# Design review: a minibinder against a Terriglobia S18P acetyltransferase

A loop tyrosine, offering both a ring to lie against and a hydroxyl to hydrogen-bond with, stands out at this site on the SSU ribosomal protein S18P alanine acetyltransferase from Terriglobia. The site also holds further tyrosines, several glutamates and a cysteine-bearing strand. All structures and outcomes here are computed rather than measured, with each effect drawn from a comparison of predicted interfaces.

Target sequence: MEKRFAVRRVKPSDIPAILEIETASFGPDAYDRKLFAEYTRNCGELFLVALEGTRVVGYAITCLCAAKSGIRAELVSLAVHPTVLGKGAAPALMESILRRLKLRRVSRFGLTVKVMNTRAIGFYKKYGFRRLRRVPRYYEDGADGFLFVKDL

Starting minibinder, 70 residues: MKATLKNVRVFYDPRQSRLILAYDGKPIPGEPIPLSKEEAKEFIERLKKEKPTDEEAKEMYQELLEEKQN

In silico complex, binder last:
């Protein structure tokens, strides 16, 4: 079966398209170019883009950190252009992340999500993340977050 | 917002509400610090003014992390 979306590491030339996706997905909460540059520099090995042909239509940022129990990963952000939402780009990104984490022998993959973001929560549960705890007022707007984890 | 030292960078993620200390070319070391935007701005401006060494900045960051953990 041919894959509709290819996944690869970010290139500097991808940033304009990533910013467009970001603005369309997050509006006033969008990351700016400088923050994407920081994540490219510090998490670039797992800063991935999803392509439809040559068009960048999604991205994901995963960062590694050392912990007492081994290397942990955190999904910082995953976004897909609204015009391709629900068509397989987010699964393609997540599956590529999971394969790359397995090769790196990462023990735990975590993320935080707003408690009201039921679509994202359903997606993460589908990929085997489980809710570890609720964190009160985690976000600047006062919203609570759920901490989700997947043991690898 | 960020501060850059010799090999250490400290930056803020406003959507995750966390301050992050990172080394060039290495995994993000240590634990991100949950902070408000205003608290993070104060810390970053302090780094820009004092221009500490990488090791001094790590110590300052660790102290802040411990303060937030109880």
């Amino acid at each position: 079966m041919e894959k509709r979306f290819a996944v690869r590491r970010v290139k500097p030339s991808d940033i304009p398209a990533i910013l467009e996706i970001e603005t369309a997905s997050f509006g006033p909460d969008a990351y700016d170019r400088k923050l994407f540059a920081e994540y490219t520099r510090n998490c670039g090995e797992l800063f991935l883009v999803a392509l439809e042909g040559t068009r960048v239509v999604g991205y994901a940022i995963t960062c590694l950190c050392a912990a007492k129990s081994g290397i942990r990963a955190e999904l910082v952000s995953l976004a897909v252009h609204p015009t391709v939402l629900g068509k397989g780009a987010a699964p393609a990104l997540m599956e590529s992340i999971l394969r790359r984490l397995k090769l790196r022998r990462v023990s735990r993959f975590g993320l935080t999500v707003k408690v009201m973001n039921t679509r994202a929560i359903g997606f993460y549960k589908k990929y085997g993340f489980r809710r570890l705890r609720r964190v009160p007022r985690y976000y600047e707007d006062g919203a609570d977050g759920f901490l989700f984890v997947k043991d690898l | 917002m960020k501060a850059t030292l010799k090999n250490v960078r400290v930056f803020y993620d406003p959507r995750q509400s966390r301050l992050i200390l990172a080394y060039d070319g290495k995994p993000i070391p240590g634990e991100p610090i949950p902070l408000s935007k205003e608290e993070a701005k104060e810390f970053i401006e302090r780094l820009k003014k004092e221009k500490p060494t990488d090791e001094e900045a790590k110590e300052m960051y660790q102290e802040l992390l411990e303060e937030k953990q109880n």

Each mutant is made from, and compared with, the best design so far, called the baseline. Residues belong to the binder unless marked as the target's.

## Tyr12→Lys

With Tyr12→Lys, predicted binding comes out far weaker than for the baseline. Tyr12, on the second strand, hydrogen-bonds to target Glu140. Lysine could in principle pair with that acid, but the mutant cannot be placed reliably on the target. The ring may be needed to position the bond or support the binder's fold.

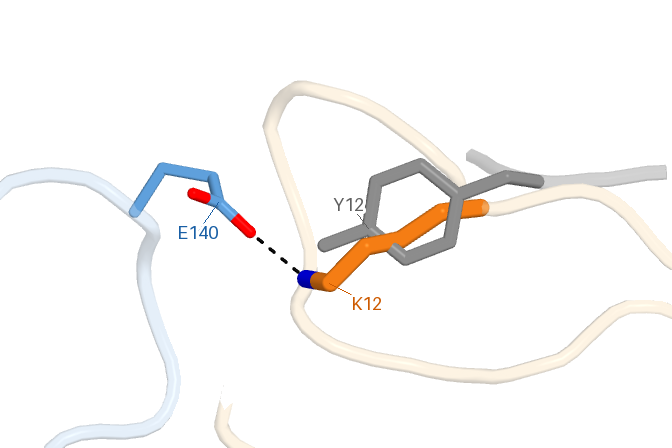
Tyr12→Lys beside target Glu140, with the old side chain gray, the new one orange and the target's residues blue. In every panel, a dashed line is a polar contact in that particular model; some don't hold up in repeat predictions, and the text doesn't count them.

## Asp13→Glu and Gln16→Lys

Put simply, Asp13→Glu with Gln16→Lys is predicted to make this binder stick less tightly. Asp13, on the second strand, hydrogen-bonds to target Tyr31, the loop tyrosine, and target Tyr39. The longer glutamate touches both rings but loses the bond to target Tyr39, and Ile20 loses its packing there too.

In the following loop, Lys16 keeps glutamine's bond to the backbone of target Val76 and adds contacts that include a salt bridge to target Glu74. A poorer fit at target Tyr39 may outweigh those gains, though either edit could be responsible.

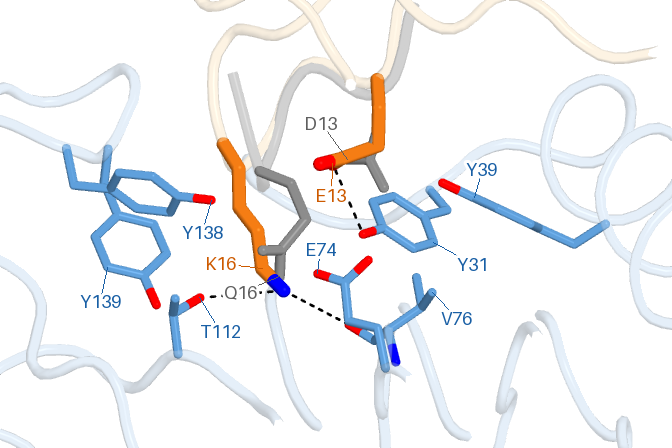
Asp13→Glu and Gln16→Lys among target Tyr31, Tyr39, Glu74 and Val76.

## Gln16→Leu and Leu35→Pro

Flag on Gln16→Leu with Leu35→Pro: a large predicted affinity loss. Leu16 rests against target Val76 instead of bonding to its backbone. The binder's Leu35, in a loop, only grazes target Glu140, and proline makes no lasting contact. Elsewhere, Pro27 and Pro29 gain packing on the target's cysteines, while Lys2 and Asp24 lose their salt bridges. Such scattered changes suggest that the binder shifts, perhaps because proline restricts its backbone.

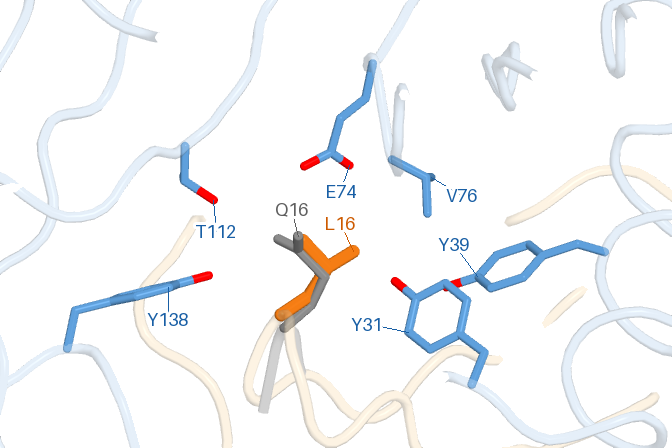
Gln16→Leu near target Tyr31, Val76 and Tyr138.

## Asp13→Phe and Arg15→Met

For the variant with Asp13→Phe and Arg15→Met, the computed strength of binding shrinks sharply, and no dependable complex emerges. In the baseline, loop residue Arg15 forms a salt bridge with target Glu22, lies against target Phe26 and Tyr31, and hydrogen-bonds to target Ser77 and the backbone of target Asp29. Methionine lacks the charge and donors for this, and phenylalanine cannot replace the hydrogen bonds of Asp13. Either loss could explain the result.

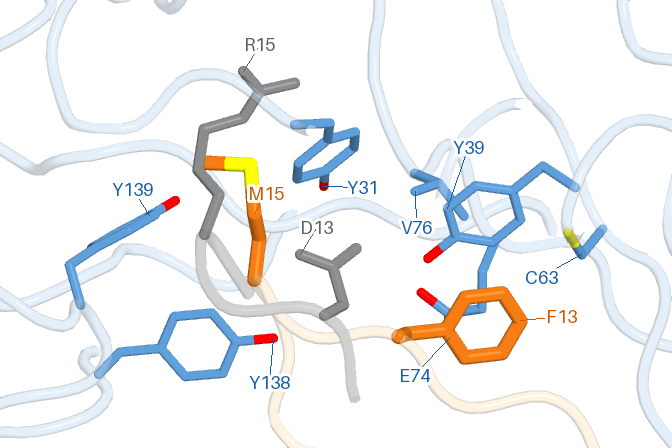
Asp13→Phe and Arg15→Met near target Tyr31, Tyr39 and Tyr138.

## Arg9→Ala and Ala22→Val

With Arg9→Ala and Ala22→Val, modelled binding comes out weaker than for the baseline. Arg9, on the second strand, pairs with target Glu38 and lies along target Arg41 despite their like charges. Alanine does neither. Val22, on the third strand, keeps the contact with target Asn42, while Asp24 loses its salt bridge to target Arg41. The lost charge pairs are a plausible cause, but valine's bulk may contribute.

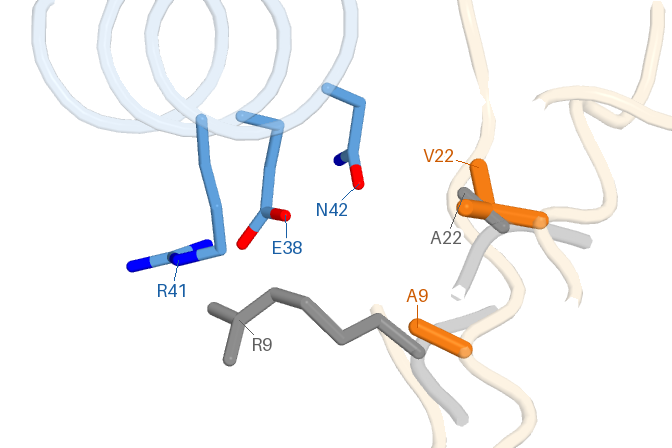
Arg9→Ala and Ala22→Val facing target Glu38, Arg41 and Asn42.

## Phe11→Glu

Put simply, Phe11→Glu is expected to make this binder stick far less tightly. From the second strand, Phe11 covers target Leu35, Glu38 and Tyr39 on one face of a helix. The mutant's placement is uncertain. Glutamate probably fails to cover this largely nonpolar patch, and it would bring a negative charge close to target Glu38.

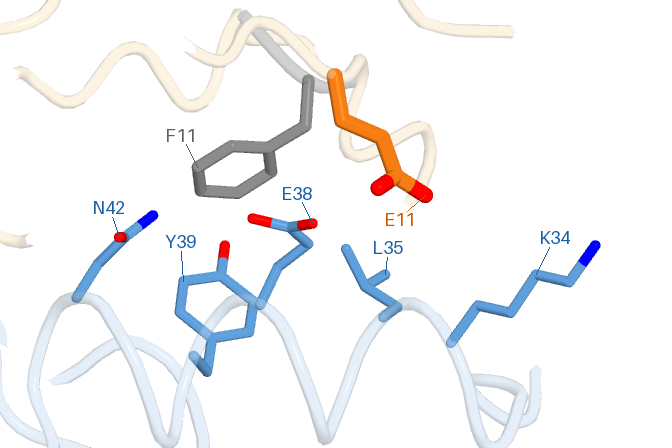
Phe11→Glu beside target Leu35, Glu38 and Tyr39.

## Tyr12→Arg and Lys26→Tyr

Flag on Tyr12→Arg with Lys26→Tyr: a steep drop in predicted affinity, with no trustworthy bound structure. Loop residue Lys26 only brushes target Asn42, so it has little contact to lose. Suspicion falls on position 12, where lysine alone is already costly. A positive charge appears to be no substitute for the tyrosine that bonds to target Glu140.

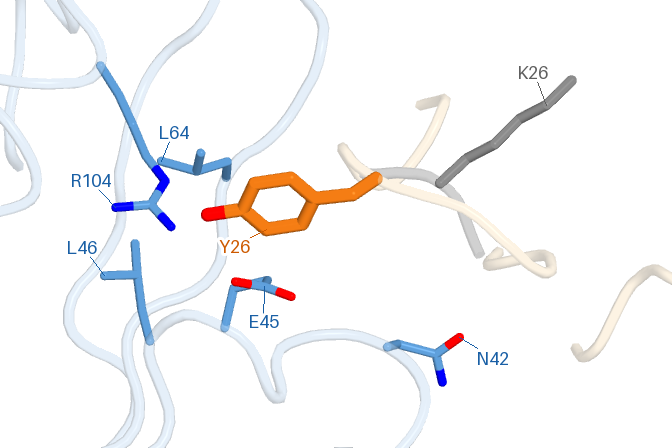
Lys26→Tyr near target Asn42, Glu45 and Leu64.

## Arg18→His

For the Arg18→His variant, the predicted strength of binding persists at about the same level. This third-strand position trades a salt bridge with target Glu74 for a hydrogen bond to target Tyr138. Either the new bond compensates or the salt bridge contributes little. The baseline keeps arginine.

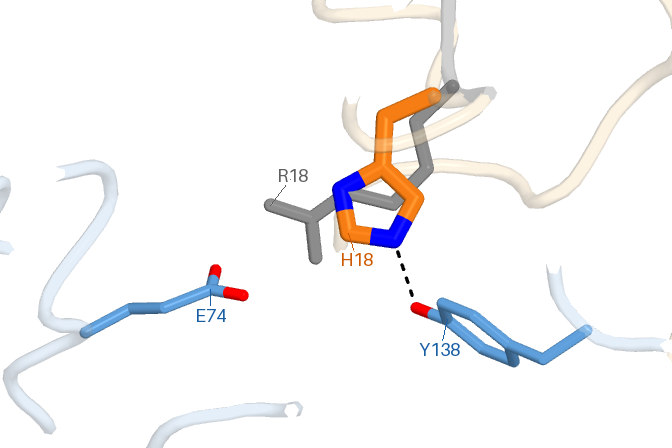
Arg18→His with target Glu74 and Tyr138.

## Phe11→Met and Lys37→Val

With Phe11→Met and Lys37→Val, computed binding comes out far weaker than for the baseline, and the binding mode is unresolved. Lys37, in the first helix, bonds to target Glu140 through its backbone, which valine could also do, although it suits helices less well. Methionine is nonpolar but lacks the flat face that Phe11 sets against the target's helix. The ring may therefore matter, though this pair does not isolate it.

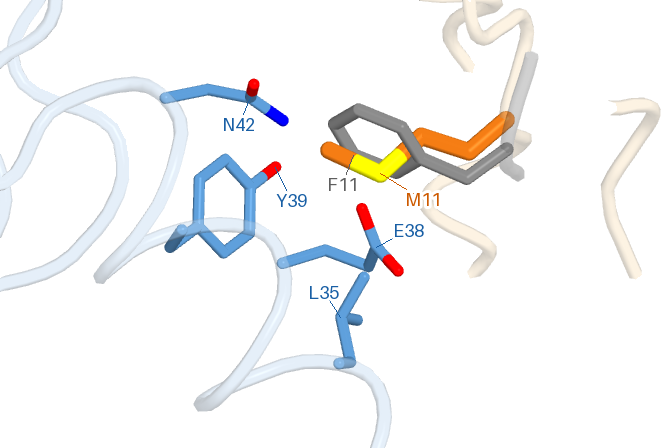
Phe11→Met beside target Leu35, Glu38, Tyr39 and Asn42.

## Gln16→Leu and Gly30→Ala

Put simply, Gln16→Leu with Gly30→Ala is predicted to make this binder stick more tightly, and both edits enter the baseline. Leu16 exchanges hydrogen bonds to target Val76 and Tyr138 for nonpolar packing against that valine. Loop residue Gly30 skims target Cys65, whereas alanine holds no stable contact.

Leucine's fit is the likelier source of the gain, though alanine may stiffen its loop. Since Gln16→Leu is tolerated here, the earlier loss now points toward Leu35→Pro.

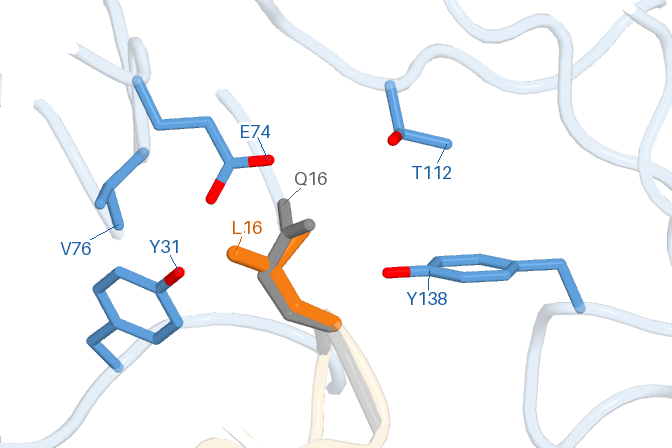
Gln16→Leu among target Glu74, Val76, Thr112 and Tyr138.

## Arg9→Met and Asp13→Arg

Flag on Arg9→Met with Asp13→Arg: a large loss of modelled affinity, with no reliable placement on the target. Methionine cannot keep the salt bridge to target Glu38, and arginine puts a long cation where a short acid bonds to target Tyr31 and Tyr39. The mutant containing Arg9→Ala suffers less, which suggests that position 13 is the greater problem.

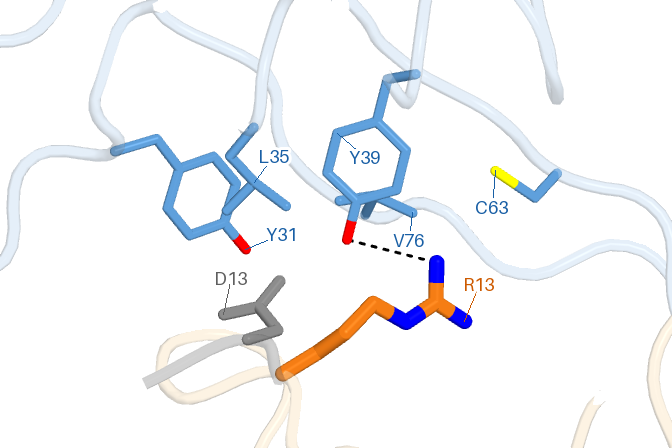
Asp13→Arg near target Tyr31, Leu35 and Tyr39.

## Arg15→Lys

For the Arg15→Lys variant, the expected strength of binding shrinks. Lysine retains the contacts with target Glu22, Phe26, Tyr31 and Ser77, but drops the hydrogen bond to the backbone of target Asp29. Charge alone seems insufficient, as arginine's broad guanidinium group can reach more acceptors at once than lysine's amine.

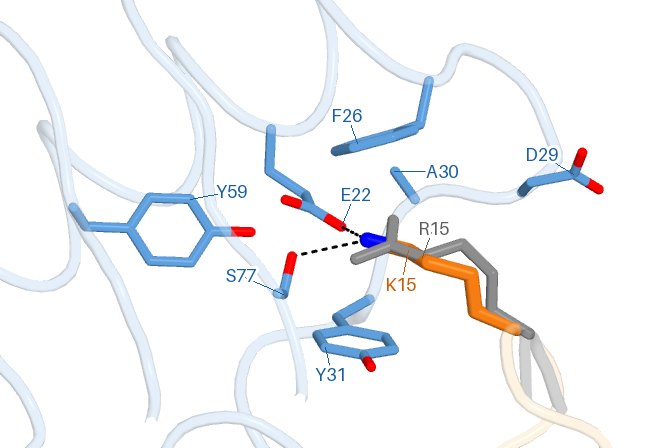
Arg15→Lys among target Glu22, Phe26, Asp29, Tyr31 and Ser77.

## Pro27→Leu and Pro29→Val

With Pro27→Leu and Pro29→Val, predicted binding comes out stronger than for the baseline, and both edits are carried forward. The loop prolines scarcely reach the target. Leu27 now lies against target Cys63 and Cys65 and makes backbone-to-backbone hydrogen bonds with target Leu64 and Ala66, while Val29 also meets target Cys65. Glu31 gains a salt bridge to target Arg133, and Asp24 loses its own to target Arg41.

Proline has no backbone NH to donate, so replacing these residues plausibly frees the loop to pair with the target's strand. The credit belongs to the edits jointly.

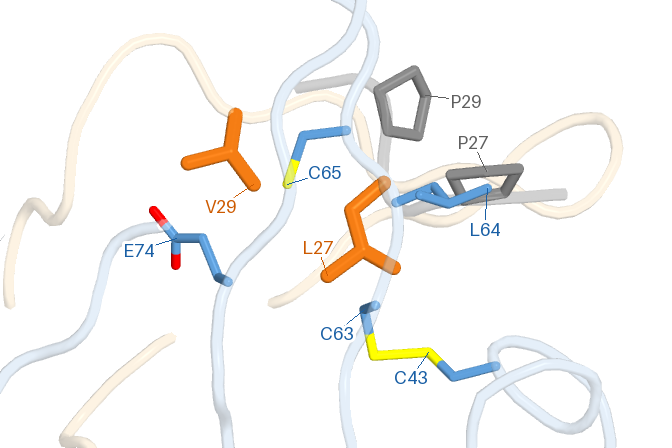
Pro27→Leu and Pro29→Val along target Cys63, Leu64 and Cys65, with the old binder laid onto the new pose.

## Lys2→Ser

Put simply, Lys2→Ser is computed to make this binder stick more tightly, and it joins the baseline. This first-strand position gives up a salt bridge to target Glu38, which serine hardly reaches, so the local contacts do not explain the gain. Farther away, Arg18 adds a hydrogen bond to target Tyr138, Leu27 leaves target Cys63 for target Glu45, and Ile28 settles on target Leu64. The benefit may come from that rearrangement.

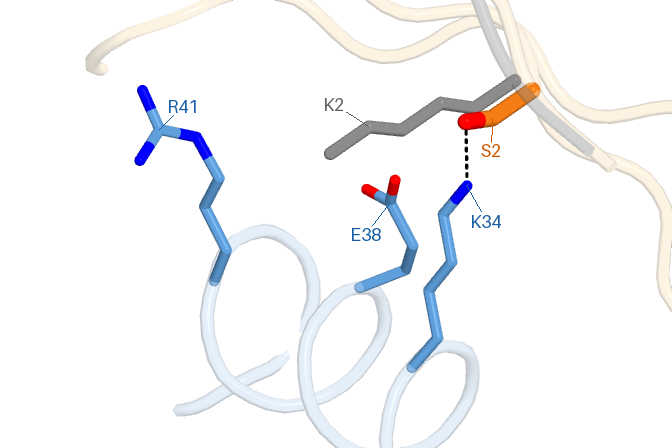
Lys2→Ser near target Lys34, Glu38 and Arg41.

## Leu27→Gly

Flag on Leu27→Gly: little or no change in predicted affinity. Leucine rests on target Asn42 and Glu45, while glycine retains only a glancing contact with the asparagine. Ile28 moves from target Leu64, Cys65 and Ala66 to target Cys43 and Cys63. The leucine side chain thus appears dispensable, perhaps because the loop can repack. The baseline keeps Leu27.

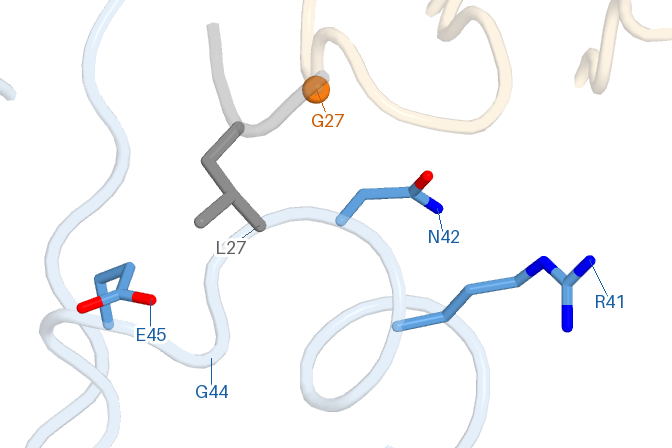
Leu27→Gly beside target Arg41, Asn42, Gly44 and Glu45.

## Arg15→Lys and Leu35→Ile

For the variant with Arg15→Lys and Leu35→Ile, the modelled strength of binding falls. Lysine still pairs with target Glu22 and contacts the neighbouring rings, but here it loses the hydrogen bonds to both target Asp29 and Ser77. Binder position 35 stays at the fringe of target Glu140 with either side chain. The result matches that of Arg15→Lys alone, making lysine the probable cause.

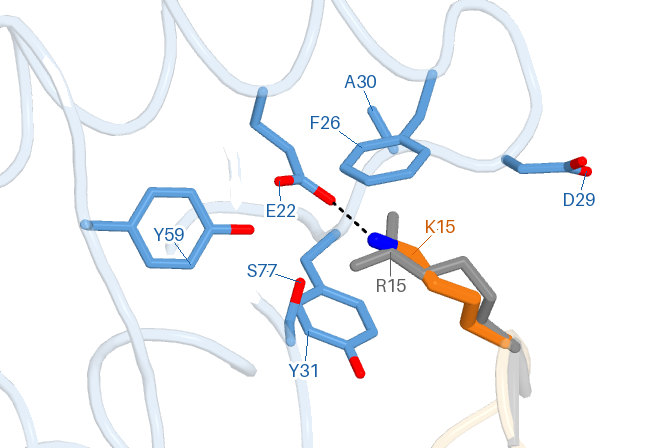
Arg15→Lys with target Glu22, Phe26, Asp29, Tyr31 and Ser77.

## Arg9→Tyr and Arg18→Phe

With Arg9→Tyr and Arg18→Phe, predicted binding comes out weaker than for the baseline. Tyr9 lies against target Arg41 and hydrogen-bonds to it, removing the like-charge pairing but forfeiting the salt bridge to target Glu38. Phe18 loses the polar contacts with target Glu74 and Tyr138. Tyr12 and Lys37 also release target Glu140. The loss of partners for these glutamates is a reasonable explanation, although neither edit can be singled out.

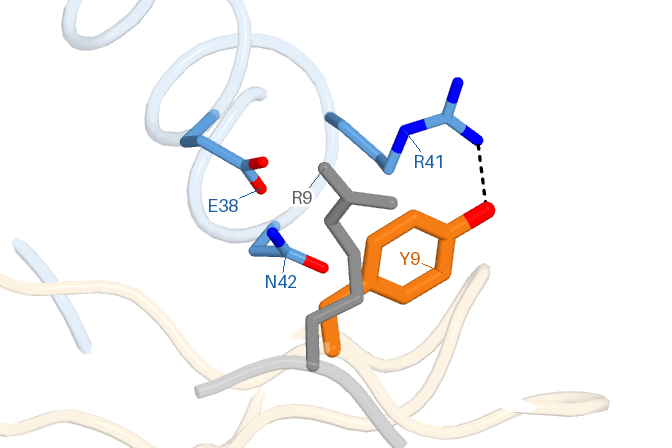
Arg9→Tyr facing target Glu38, Arg41 and Asn42.

## The resulting design

The best design overall is the baseline established by Lys2→Ser, which also carries Gln16→Leu, Pro27→Leu, Pro29→Val and Gly30→Ala. Its predicted binding is far stronger than that of the starting design, and its interface is modelled with confidence.

Final sequence: MSATLKNVRVFYDPRLSRLILAYDGKLIVAEPIPLSKEEAKEFIERLKKEKPTDEEAKEMYQELLEEKQN

In this complex, Val29 and Glu31 supply the backbone pairing with the target's strand, while Ile28, Val29 and Pro32 gather around target Cys65. The salt bridge from Asp24 to target Arg41 and the bond from the Leu16 backbone to target Tyr138 are both present again.

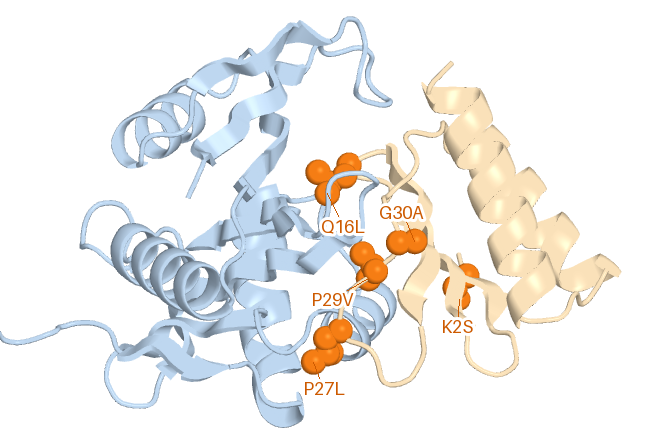
The whole final complex, with the target pale blue, the binder pale orange and the side chains that differ from the start as orange spheres.

## What this target wants from a binder

The predictions favor keeping the core of the second strand and its following loop. That means phenylalanine at 11 against the target's helix, tyrosine at 12 for target Glu140, a short acid at 13 for target Tyr31 and Tyr39, and arginine at 15 for target Glu22 and the acceptors around it. Single edits support positions 11, 12 and 15, whereas the case for Asp13 rests on paired edits.

They also favor leucine at 16 against target Val76, and a loop without prolines at 27 and 29 that offers backbone bonds and nonpolar packing to the target's strand. Arginine remains the best-supported choice at 9, and serine is preferred to lysine at 2. Position 18 tolerates histidine, and position 27 tolerates glycine.

The predictions count against an acid at 11, a cation at 12, larger residues at 13, lysine at 15 and probably proline at binder position 35. Extra salt bridges alone are a poor guide to predicted affinity here, where side-chain shape and hydrogen-bond geometry appear to matter more.